The target is the ATP-binding protein of a nickel ABC transporter from Paenibacillaceae. The site on it is a mostly helical surface with adjoining loops, and the binder is a nanobody. Everything said here about structures, outcomes and binding comes from computational prediction, not measurement.

Target sequence: MSLLVVNQVTKTYGSSGWSRTGKQAGSGVTDVTFQVEPGMCLGILGESGAGKSTLGKIVLGLLPPDSGSVGFQGMDLYRSDRHTRKRLRRDLQVVFQDCYSAVNPRMTVKQIIGEPLRNYERLSAKEEKLVIAELLETVGLATTDMEKMPDQMSGGQLQRVNIARAIALKPKMIVLDEPVSSLDMIVQKQILYHLRELKEKIGLSYLFISHDVLAVNVLSDEVAIIERGRIVETMETAHMFHCVHPASKRIIHG

Starting nanobody: EVQLVESGGGLVQPGGSLTLSCAASGFTVSTAVMAWYRQAPGKKRELVAGILQAGTTEYMDSVKGRFTISRDNAKNSVYLQMNSLRAEDTAVYYCAARSFRVGSDDYWGQGTLVTVSS

Backbone model:
């Protein structure tokens, strides 16, 4: 049974243009269909403006589509009752591109990683500390880092904290929304290989949203090319350099 | 297959000592978080002590200074040295290995009974 099923999802915004005085209108998606099997990483590869951000929000349950459906663990994300949605949200987590805007800057690392634990579990303070220490080791940080503030950490370290927060509840799936785009090249590679290792060891599934062909090649098992709000080609990552659609060729080879 | 087998429980007088052992198979203890939990009659299971992959330890407040968790990688085993035992330490003690695998619970041993009674 597929873990995530996105079926014929469309989300349009009226005018597709920019206003100099207004906020940027999001890029829509049209008739998007794909699925993610347990243990799989599906890369969504496309250029800026192709609808990736809108798609990510729809999958996370944050932006209802105009039509189509999003199923997670066999249940509709937008049509389930409040109890069911809370349970599904435990299993569906996110890592965003901007690691600093994803955290409260007045929280310690311990408080950041512990937030989902406090919301969903009833742990003693000592149990929570042990779990947070393990999570820090899992993401390659020192357990003594739990007392640090975000401004005492590099971007790469803080993104590892965000990954620790995302895996804290033992989720089934993580949406990775441009998770390394703001990091330098060496740090990007380290995080990508680490995410791949976590997927294998923990059994996680990913929806990996990226514009970076090399990052998709490192982390994804399959890749879906998105252009102008549509999925134009889906293929195994091992074969992505033999892609056939003109848009895919431009994005992968260009 | 992961297996955790506890031993060393028994009857002991207040102020006495016991050493609990946890033999692991199916994984290497140094690659996991290992912990001792206990469950007294009518109470919820609670963390007693934990040891991280790097060797850092945590203890519940009521046992700190009296209990010591340790790990022997050559024997693939984890120990709980319990000193200055009190009646309230009476419980079934469980060895646990934390699992992060999707859909998996943590691994637990069958438990070993410790009774502290005069």
């Amino acid at each position: 049974m597929s873990l995530l099923v996105v079926n014929q999802v469309t989300k349009t915004y009226g005018s597709s243009g920019w206003s100099r005085t207004g906020k940027q209108a999001g890029s829509g998606v049209t008739d998007v269909t794909f699925q993610v099997e347990p243990g799989m990483c599906l890369g969504i590869l496309g250029e800026s403006g192709a609808g990736k951000s809108t798609l990510g929000k729809i999958v996370l349950g944050l932006l209802p589509p105009d039509s189509g459906s999003v199923g997670f663990q066999g249940m509709d994300l937008y049509r389930s009752d409040r109890h069911t949605r809370k349970r599904l949200r435990r299993d569906l987590q996110v890592v965003f591109q901007d690691c600093y805007s994803a955290v409260n800057p007045r929280m310690t690392v311990k408080q950041i990683i512990g937030e989902p634990l406090r919301n969903y579990e009833r742990l003693s303070a000592k149990e929570e500390k042990l779990v947070i220490a393990e999570l820090l080791e899992t993401v390659g940080l020192a357990t003594t880092d739990m007392e640090k503030m975000p401004d005492q950490m590099s971007g790469g370290q803080l993104q590892r904290v965000n990954i620790a927060r995302a895996i804290a509840l033992k989720p089934k799936m993580i949406v990775l929304d441009e998770p390394v785009s703001s990091l330098d090249m060496i740090v990007q590679k380290q995080i990508l290989y680490h995410l791949r290792e976590l997927k294998e060891k923990i059994g996680l599934s990913y929806l990996f949203i990226s514009h970076d062909v090399l990052a998709v090649n490192v982390l994804s098992d399959e890749v879906a090319i998105i252009e102008r709000g549509r999925i134009v080609e889906t293929m195994e990552t091992a074969h992505m350099f033999h892609c056939v659609h003109p848009a895919s060729k431009r994005i992968i080879h260009g | 297959e992961v297996q955790l087998v506890e031993s060393g429980g028994g009857l002991v007088q207040p102020g006495g000592s016991l050493t609990l052992s946890c033999a692991a198979s199916g994984f290497t203890v140094s690659t996991a978080v290992m912990a001792w939990y206990r469950q007294a009659p009518g109470k919820k299971r609670e963390l007693v002590a934990g040891i991280l992959q790097a060797g850092t330890t945590e203890y519940m407040d009521s046992v700190k200074g009296r209990f010591t968790i340790s790990r022997d990688n050559a024997k693939n085993s984890v120990y709980l040295q319990m000193n200055s035992l009190r009646a309230e330490d009476t419980a079934v003690y469980y060895c646990a290995a934390r699992s992060f695998r999707v859909g998996s619970d943590d691994y637990w041993g069958q438990g070993t009974l410790v009774t502290v009674s005069s």

Residues are numbered sequentially along each chain, not by an antibody scheme. Each step edits the best design so far, called the parent.

What does Leu52Tyr do in the binder's CDR2? It ranks far worse than the parent. Leu52 lies against target Leu130, Ala133, Glu134 and Glu137, along one helix, whereas the tyrosine variant cannot be placed reliably. The longer, rigid side chain probably does not fit so close to the helix.

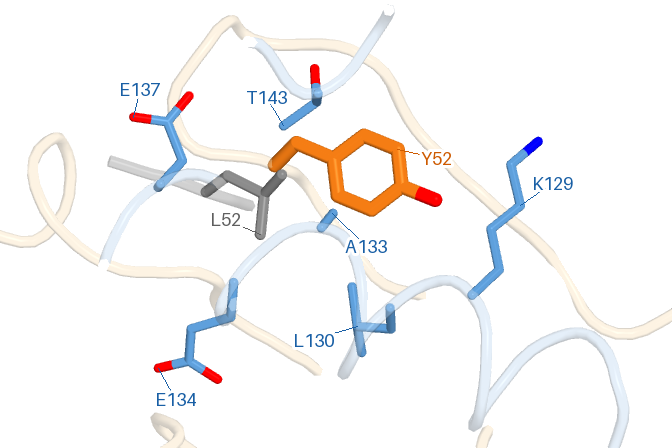
Leu52Tyr, with the old side chain gray, the new one orange and target residues, including Leu130, Ala133, Glu134 and Glu137, blue. Here and below, any dashes link polar atoms that lie close in one sampled model; the text counts only contacts that most of the models share.

How does Ala54Asn, in the same loop, compare? The ranking hardly moves, and the parent stays. Ala54 only grazes target Glu137, and asparagine finds no lasting partner for its amide. Binder Arg98 also loses its packing with target Val131, and binder Val102 with target Ile202, at no evident cost.

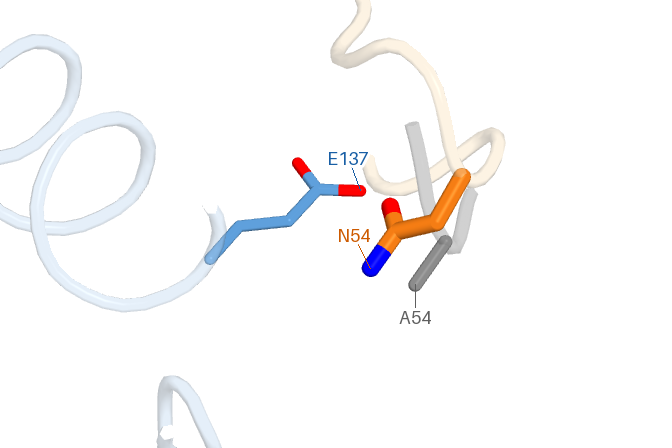
Ala54Asn beside target Glu137.

What follows from Gly50Gln, at the start of CDR2? The variant is far inferior by the score. Gly50 brushes target Leu130, and with glutamine there is no dependable model of the complex. Having no side chain, glycine may leave room for that leucine to settle among neighbouring binder residues.

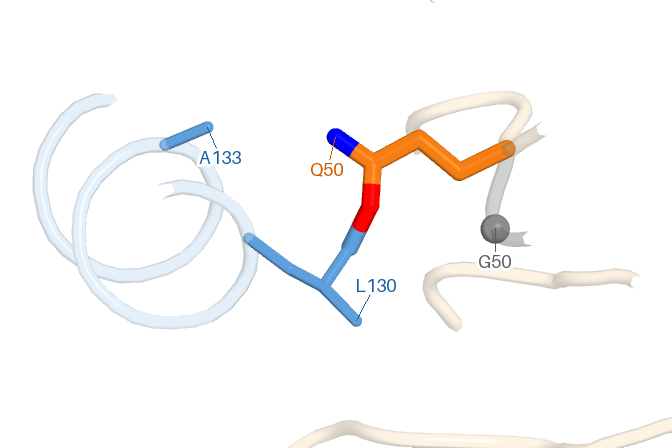
Gly50Gln with target Leu130 and Ala133.

Where does Arg98Tyr, in CDR3, leave the design? It ranks worse. Arg98 rests against target Val131 and Glu134 and forms a salt bridge with the latter, although it lies near the like charge of target Lys170. With tyrosine the pose is uncertain, suggesting that arginine's reach and charge are worth more than relief from that repulsion.

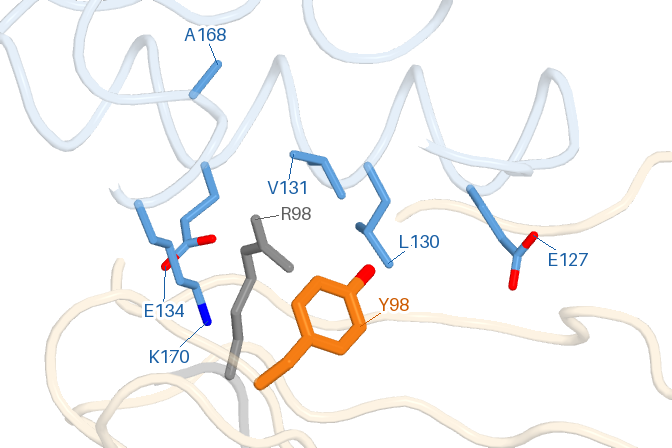
Arg98Tyr among target Val131, Glu134 and Lys170.

What is the effect of Gly50Pro? This design ranks far worse than the parent. Glycine's light touch on target Leu130 gives way to a complex that cannot be modelled with confidence. Proline adds bulk, restricts the backbone and removes an amide hydrogen, any of which could disturb the base of CDR2.

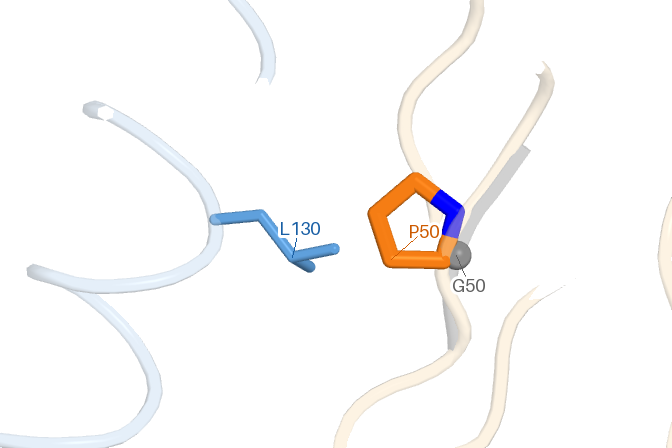
Gly50Pro near target Leu130, with the variant laid onto the parent's pose.

How does Val102Glu fare in CDR3? By the score, it is inferior. Val102 nestles against target Lys172, Ile202, Gly203 and Leu204, and its backbone hydrogen bonds to that of Ile202. The glutamate variant has no trustworthy placement. Despite the nearby lysine, this partly nonpolar spot probably repays too little of the cost of stripping water from a carboxylate.

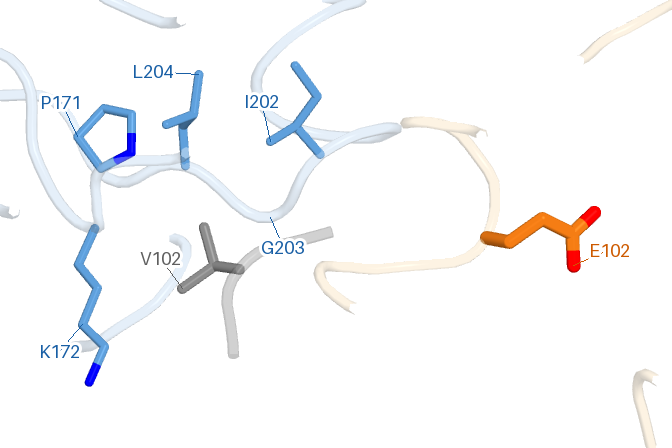
Val102Glu laid onto the parent's pose, with target Lys172, Ile202, Gly203 and Leu204.

What happens with Gly50Asp? The result ranks far worse. Where glycine just reached target Leu130, aspartate would put a charge beside a hydrocarbon side chain, and no reliable pose emerges. Since glutamine and proline also did poorly, lack of space is a likelier common cause than charge.

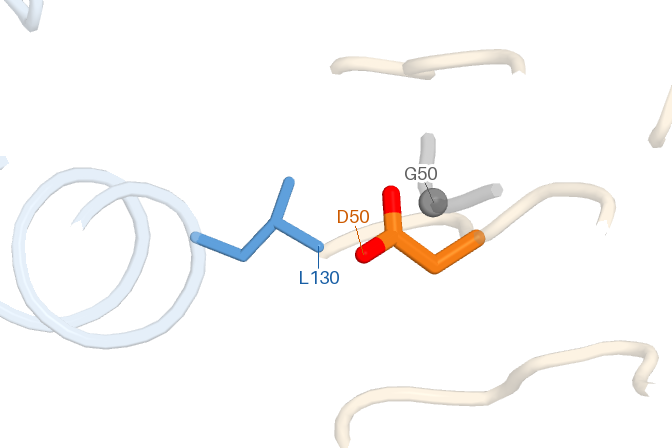
Gly50Asp next to target Leu130.

And how does Arg98Val rank? Worse than the parent. Valine is too short to copy arginine's reach across target Val131 and Glu134, it cannot form the salt bridge, and its complex is poorly defined. With both an aromatic and a small aliphatic replacement falling behind, hydrophobic surface alone seems insufficient here.

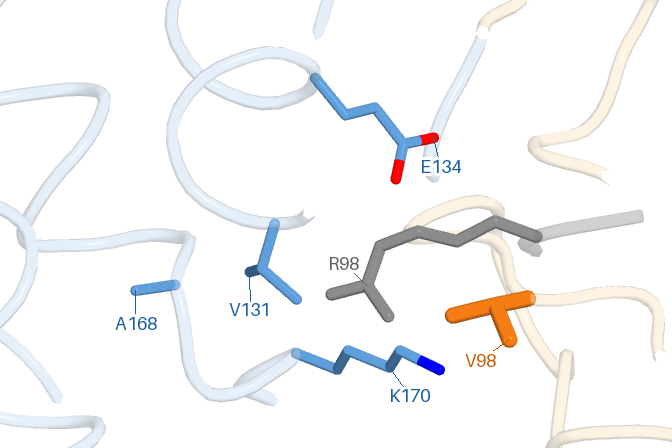
Arg98Val with target Val131, Glu134, Ala168 and Lys170.

What comes of Arg98Gln + Phe100His + Arg101Gln, all in CDR3? The combination is inferior by the score. In the parent, Arg98 pairs with target Glu134, Phe100 lies against target Glu134, Leu135, Lys170 and Ile202, and Arg101 skims target Glu200, Lys201 and Ile202. The variant cannot be positioned with confidence. It gives up two positive charges and makes the ring more polar, but these effects cannot be separated.

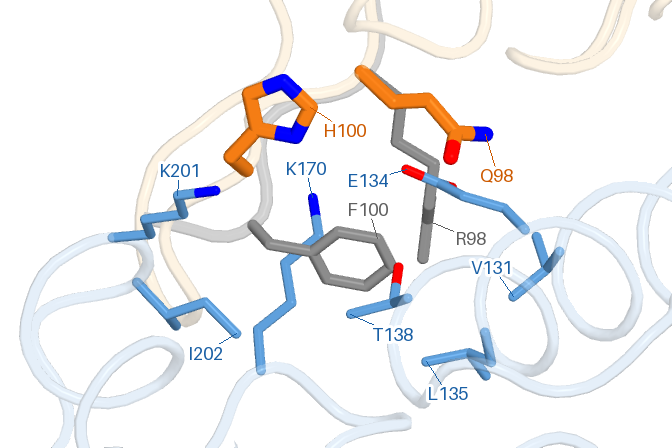
Phe100His and Arg98Gln laid onto the parent's pose, near target Val131, Glu134, Leu135, Lys170 and Ile202.

What does Phe100Leu do on its own? It ranks far better and becomes the parent. Leucine keeps the contacts with target Glu134 and Ile202 and trades those with Leu135 and Lys170 for Thr138. Next door, binder Arg101 gains a hydrogen bond to the backbone of target Lys201. A smaller side chain that is still hydrophobic may sit more comfortably between these helices, letting the loop settle.

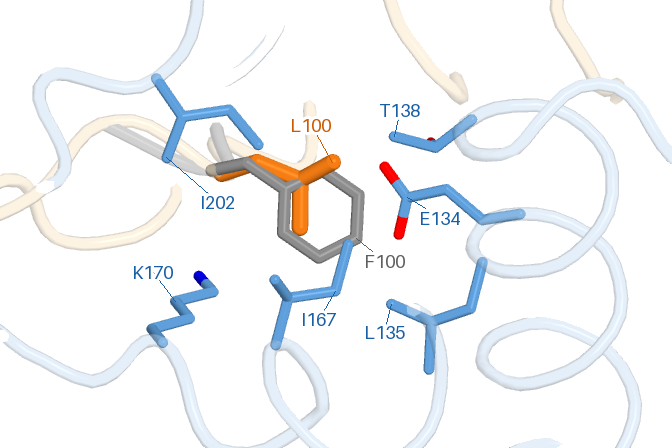
Phe100Leu among target Glu134, Leu135, Thr138, Lys170 and Ile202.

With Leu100 in place, how does Val33Ile in CDR1 compare? It is superior by the score and is carried forward. Valine touches target Leu130 and Glu134, and isoleucine, one carbon larger, also reaches Val131. Binder Gln53 gains packing and hydrogen bonds with target Glu134. Meanwhile binder Leu52 loses contact with target Glu137, and binder Glu58 loses its packing and salt bridge with target Lys126. Fuller coverage of the hydrophobic patch, together with the new hydrogen bonds, plausibly outweighs these losses.

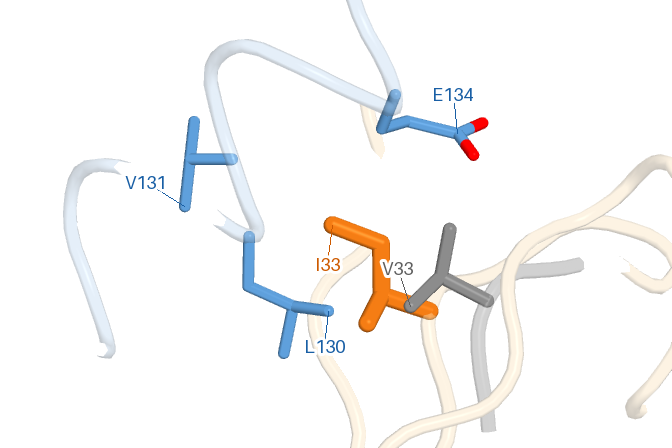
Val33Ile facing target Leu130, Val131 and Glu134.

What is the outcome of Gln53Thr + Glu58Tyr + Asp105Lys? The design ranks better, and all three edits pass into the parent. In CDR2, Thr53 preserves glutamine's packing and hydrogen bonds with target Glu134, while Tyr58 extends the contact at its position from target Leu130 to Ala133 as well. In CDR3, residue 105 is only marginally in touch with target Lys170, before and after. An aromatic ring should suit leucine and alanine better than a carboxylate does, but this step isolates no single edit.

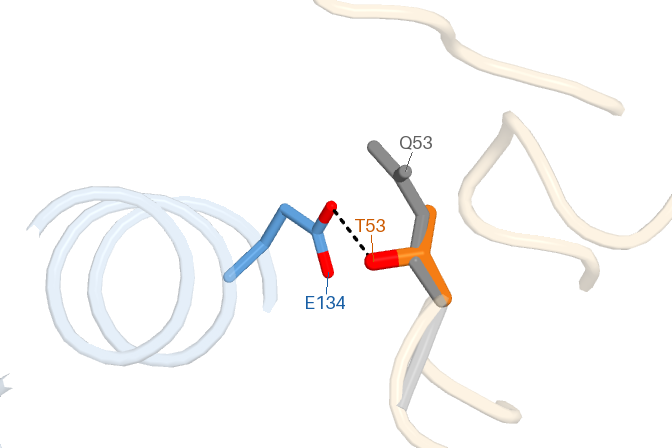
Gln53Thr beside target Glu134.

How does Tyr58His measure up? It is about level by the score, so Tyr58 stays. Histidine still leans on target Leu130 but no longer reaches Ala133. That extra contact therefore seems to matter little, and either ring may cover the leucine adequately.

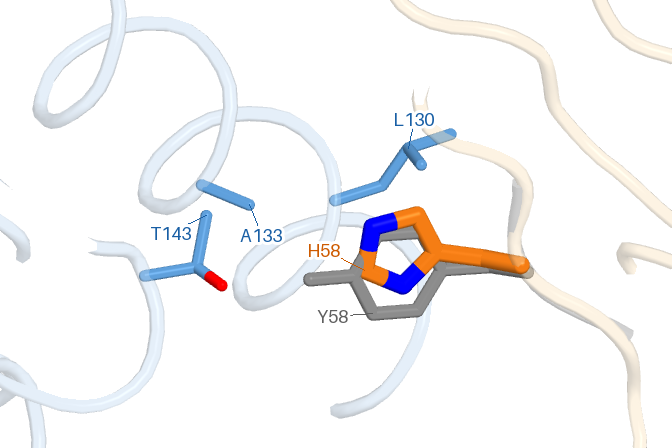
Tyr58His with target Leu130, Ala133 and Thr143.

What about Leu52Ile + Ala54Val + Ser99Lys? The ranking is essentially unchanged, and the edits are not kept. Ile52 meets target Leu130, Ala133 and Glu134 as leucine did. Lys99, in CDR3, retains the hydrogen bond to target Lys170, which uses the binder's backbone. Val54 makes firmer contact with target Glu137 and binder Tyr58 picks up target Lys129, but binder Thr56 loses its hydrogen bond to Glu137. The gains and the loss may be small, or they may cancel.

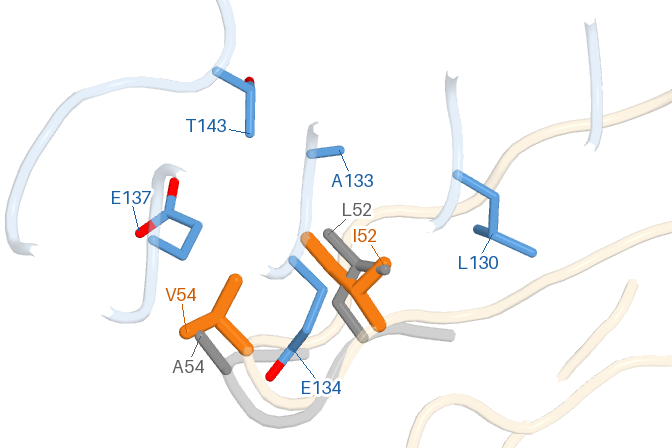
Leu52Ile and Ala54Val along target Leu130, Ala133, Glu134 and Glu137.

Where does Gly50Trp stand against this parent? It ranks worse. Tryptophan itself touches more than glycine did, spanning target Glu127, Leu130 and Val131. However, binder Ile33 loses Leu130 and Val131, and binder Leu47, in the framework, loses Leu130. The large ring appears to gain its contacts by displacing neighbours that already fitted well.

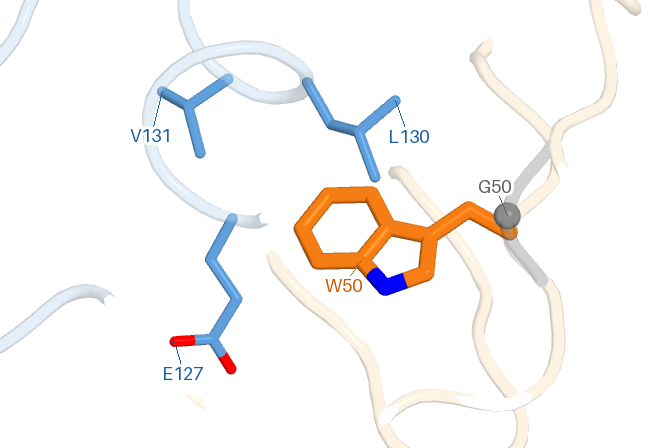
Gly50Trp with target Glu127, Leu130 and Val131.

How does Gly50Tyr turn out? It is inferior to the parent by the score. Tyrosine presses on target Leu130, which glycine only brushed, but binder Leu52 and Tyr58 both lose that leucine, and binder Ile33 loses target Val131. As with tryptophan, a side chain here seems to act as a wedge between the two surfaces.

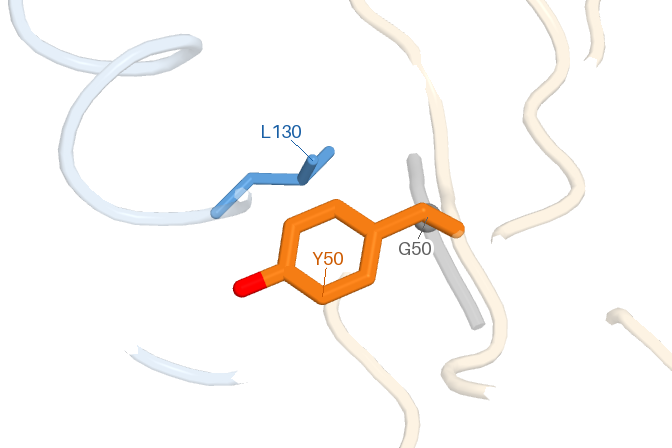
Gly50Tyr beside target Leu130.

What results from Ile33Pro + Leu100Asp + Arg101Ser? The variant ranks far worse. In the parent, Ile33 covers target Leu130, Val131 and Glu134, Leu100 meets target Glu134, Leu135 and Thr138, and Arg101 engages target Lys201 and Ile202. The edited binder is modelled in a different pose, with Pro33 against target Gly74, Asp100 in a salt bridge with target Arg87, and Ser101 without a stable partner. Removing several anchors together probably undoes the fit to the original site, though no one edit can be blamed.

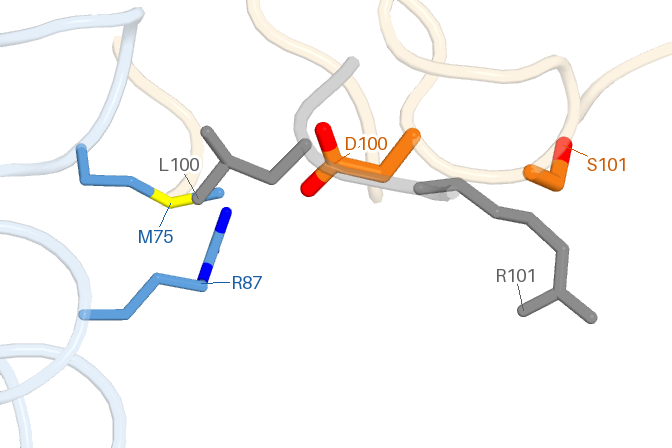
Leu100Asp and Arg101Ser near target Met75 and Arg87, with the parent laid onto the variant's pose.

The best design of the series carries Val33Ile + Gln53Thr + Glu58Tyr + Phe100Leu + Asp105Lys. It ranks far better than the start, and its interface is predicted with confidence.

Final nanobody: EVQLVESGGGLVQPGGSLTLSCAASGFTVSTAIMAWYRQAPGKKRELVAGILTAGTTYYMDSVKGRFTISRDNAKNSVYLQMNSLRAEDTAVYYCAARSLRVGSKDYWGQGTLVTVSS

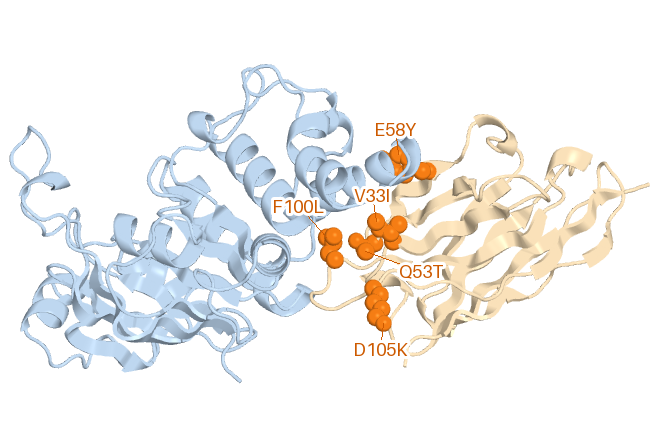
The whole final complex, with the target pale blue, the binder pale orange and the side chains that differ from the start as orange spheres.

Against this target, the predictions favor medium-sized hydrophobic side chains along the helix bearing target Leu130, Val131 and Glu134. On the binder, that means isoleucine at 33, leucine at 100, and leucine or perhaps isoleucine at 52, supported by framework Leu47 and by tyrosine or histidine at 58. Leu100 and Ile33 have the clearest support, since each improved the ranking as a single edit.

Around this core, the favored design places polar groups. Binder Tyr37, Thr53 and Thr56 hydrogen bond to target Glu127, Glu134 and Glu137 respectively, and binder Ser99, Ser104 and Asp106 engage target Lys170. The models prefer a long, positive arginine at binder position 98, whose salt bridge in the final design is with target Glu121. Binder Arg101 and a small, nonpolar Val102 hold the target backbone at Lys201 and Ile202.

For predicted binding, the things to avoid on the binder are a bulky ring at 52 or 100, an acid at 102, the loss of Arg98, and probably polar replacements at 100, which were tried only alongside other edits. Position 50 is best left as glycine, since every side chain tried there ranks worse, even those that add contacts of their own.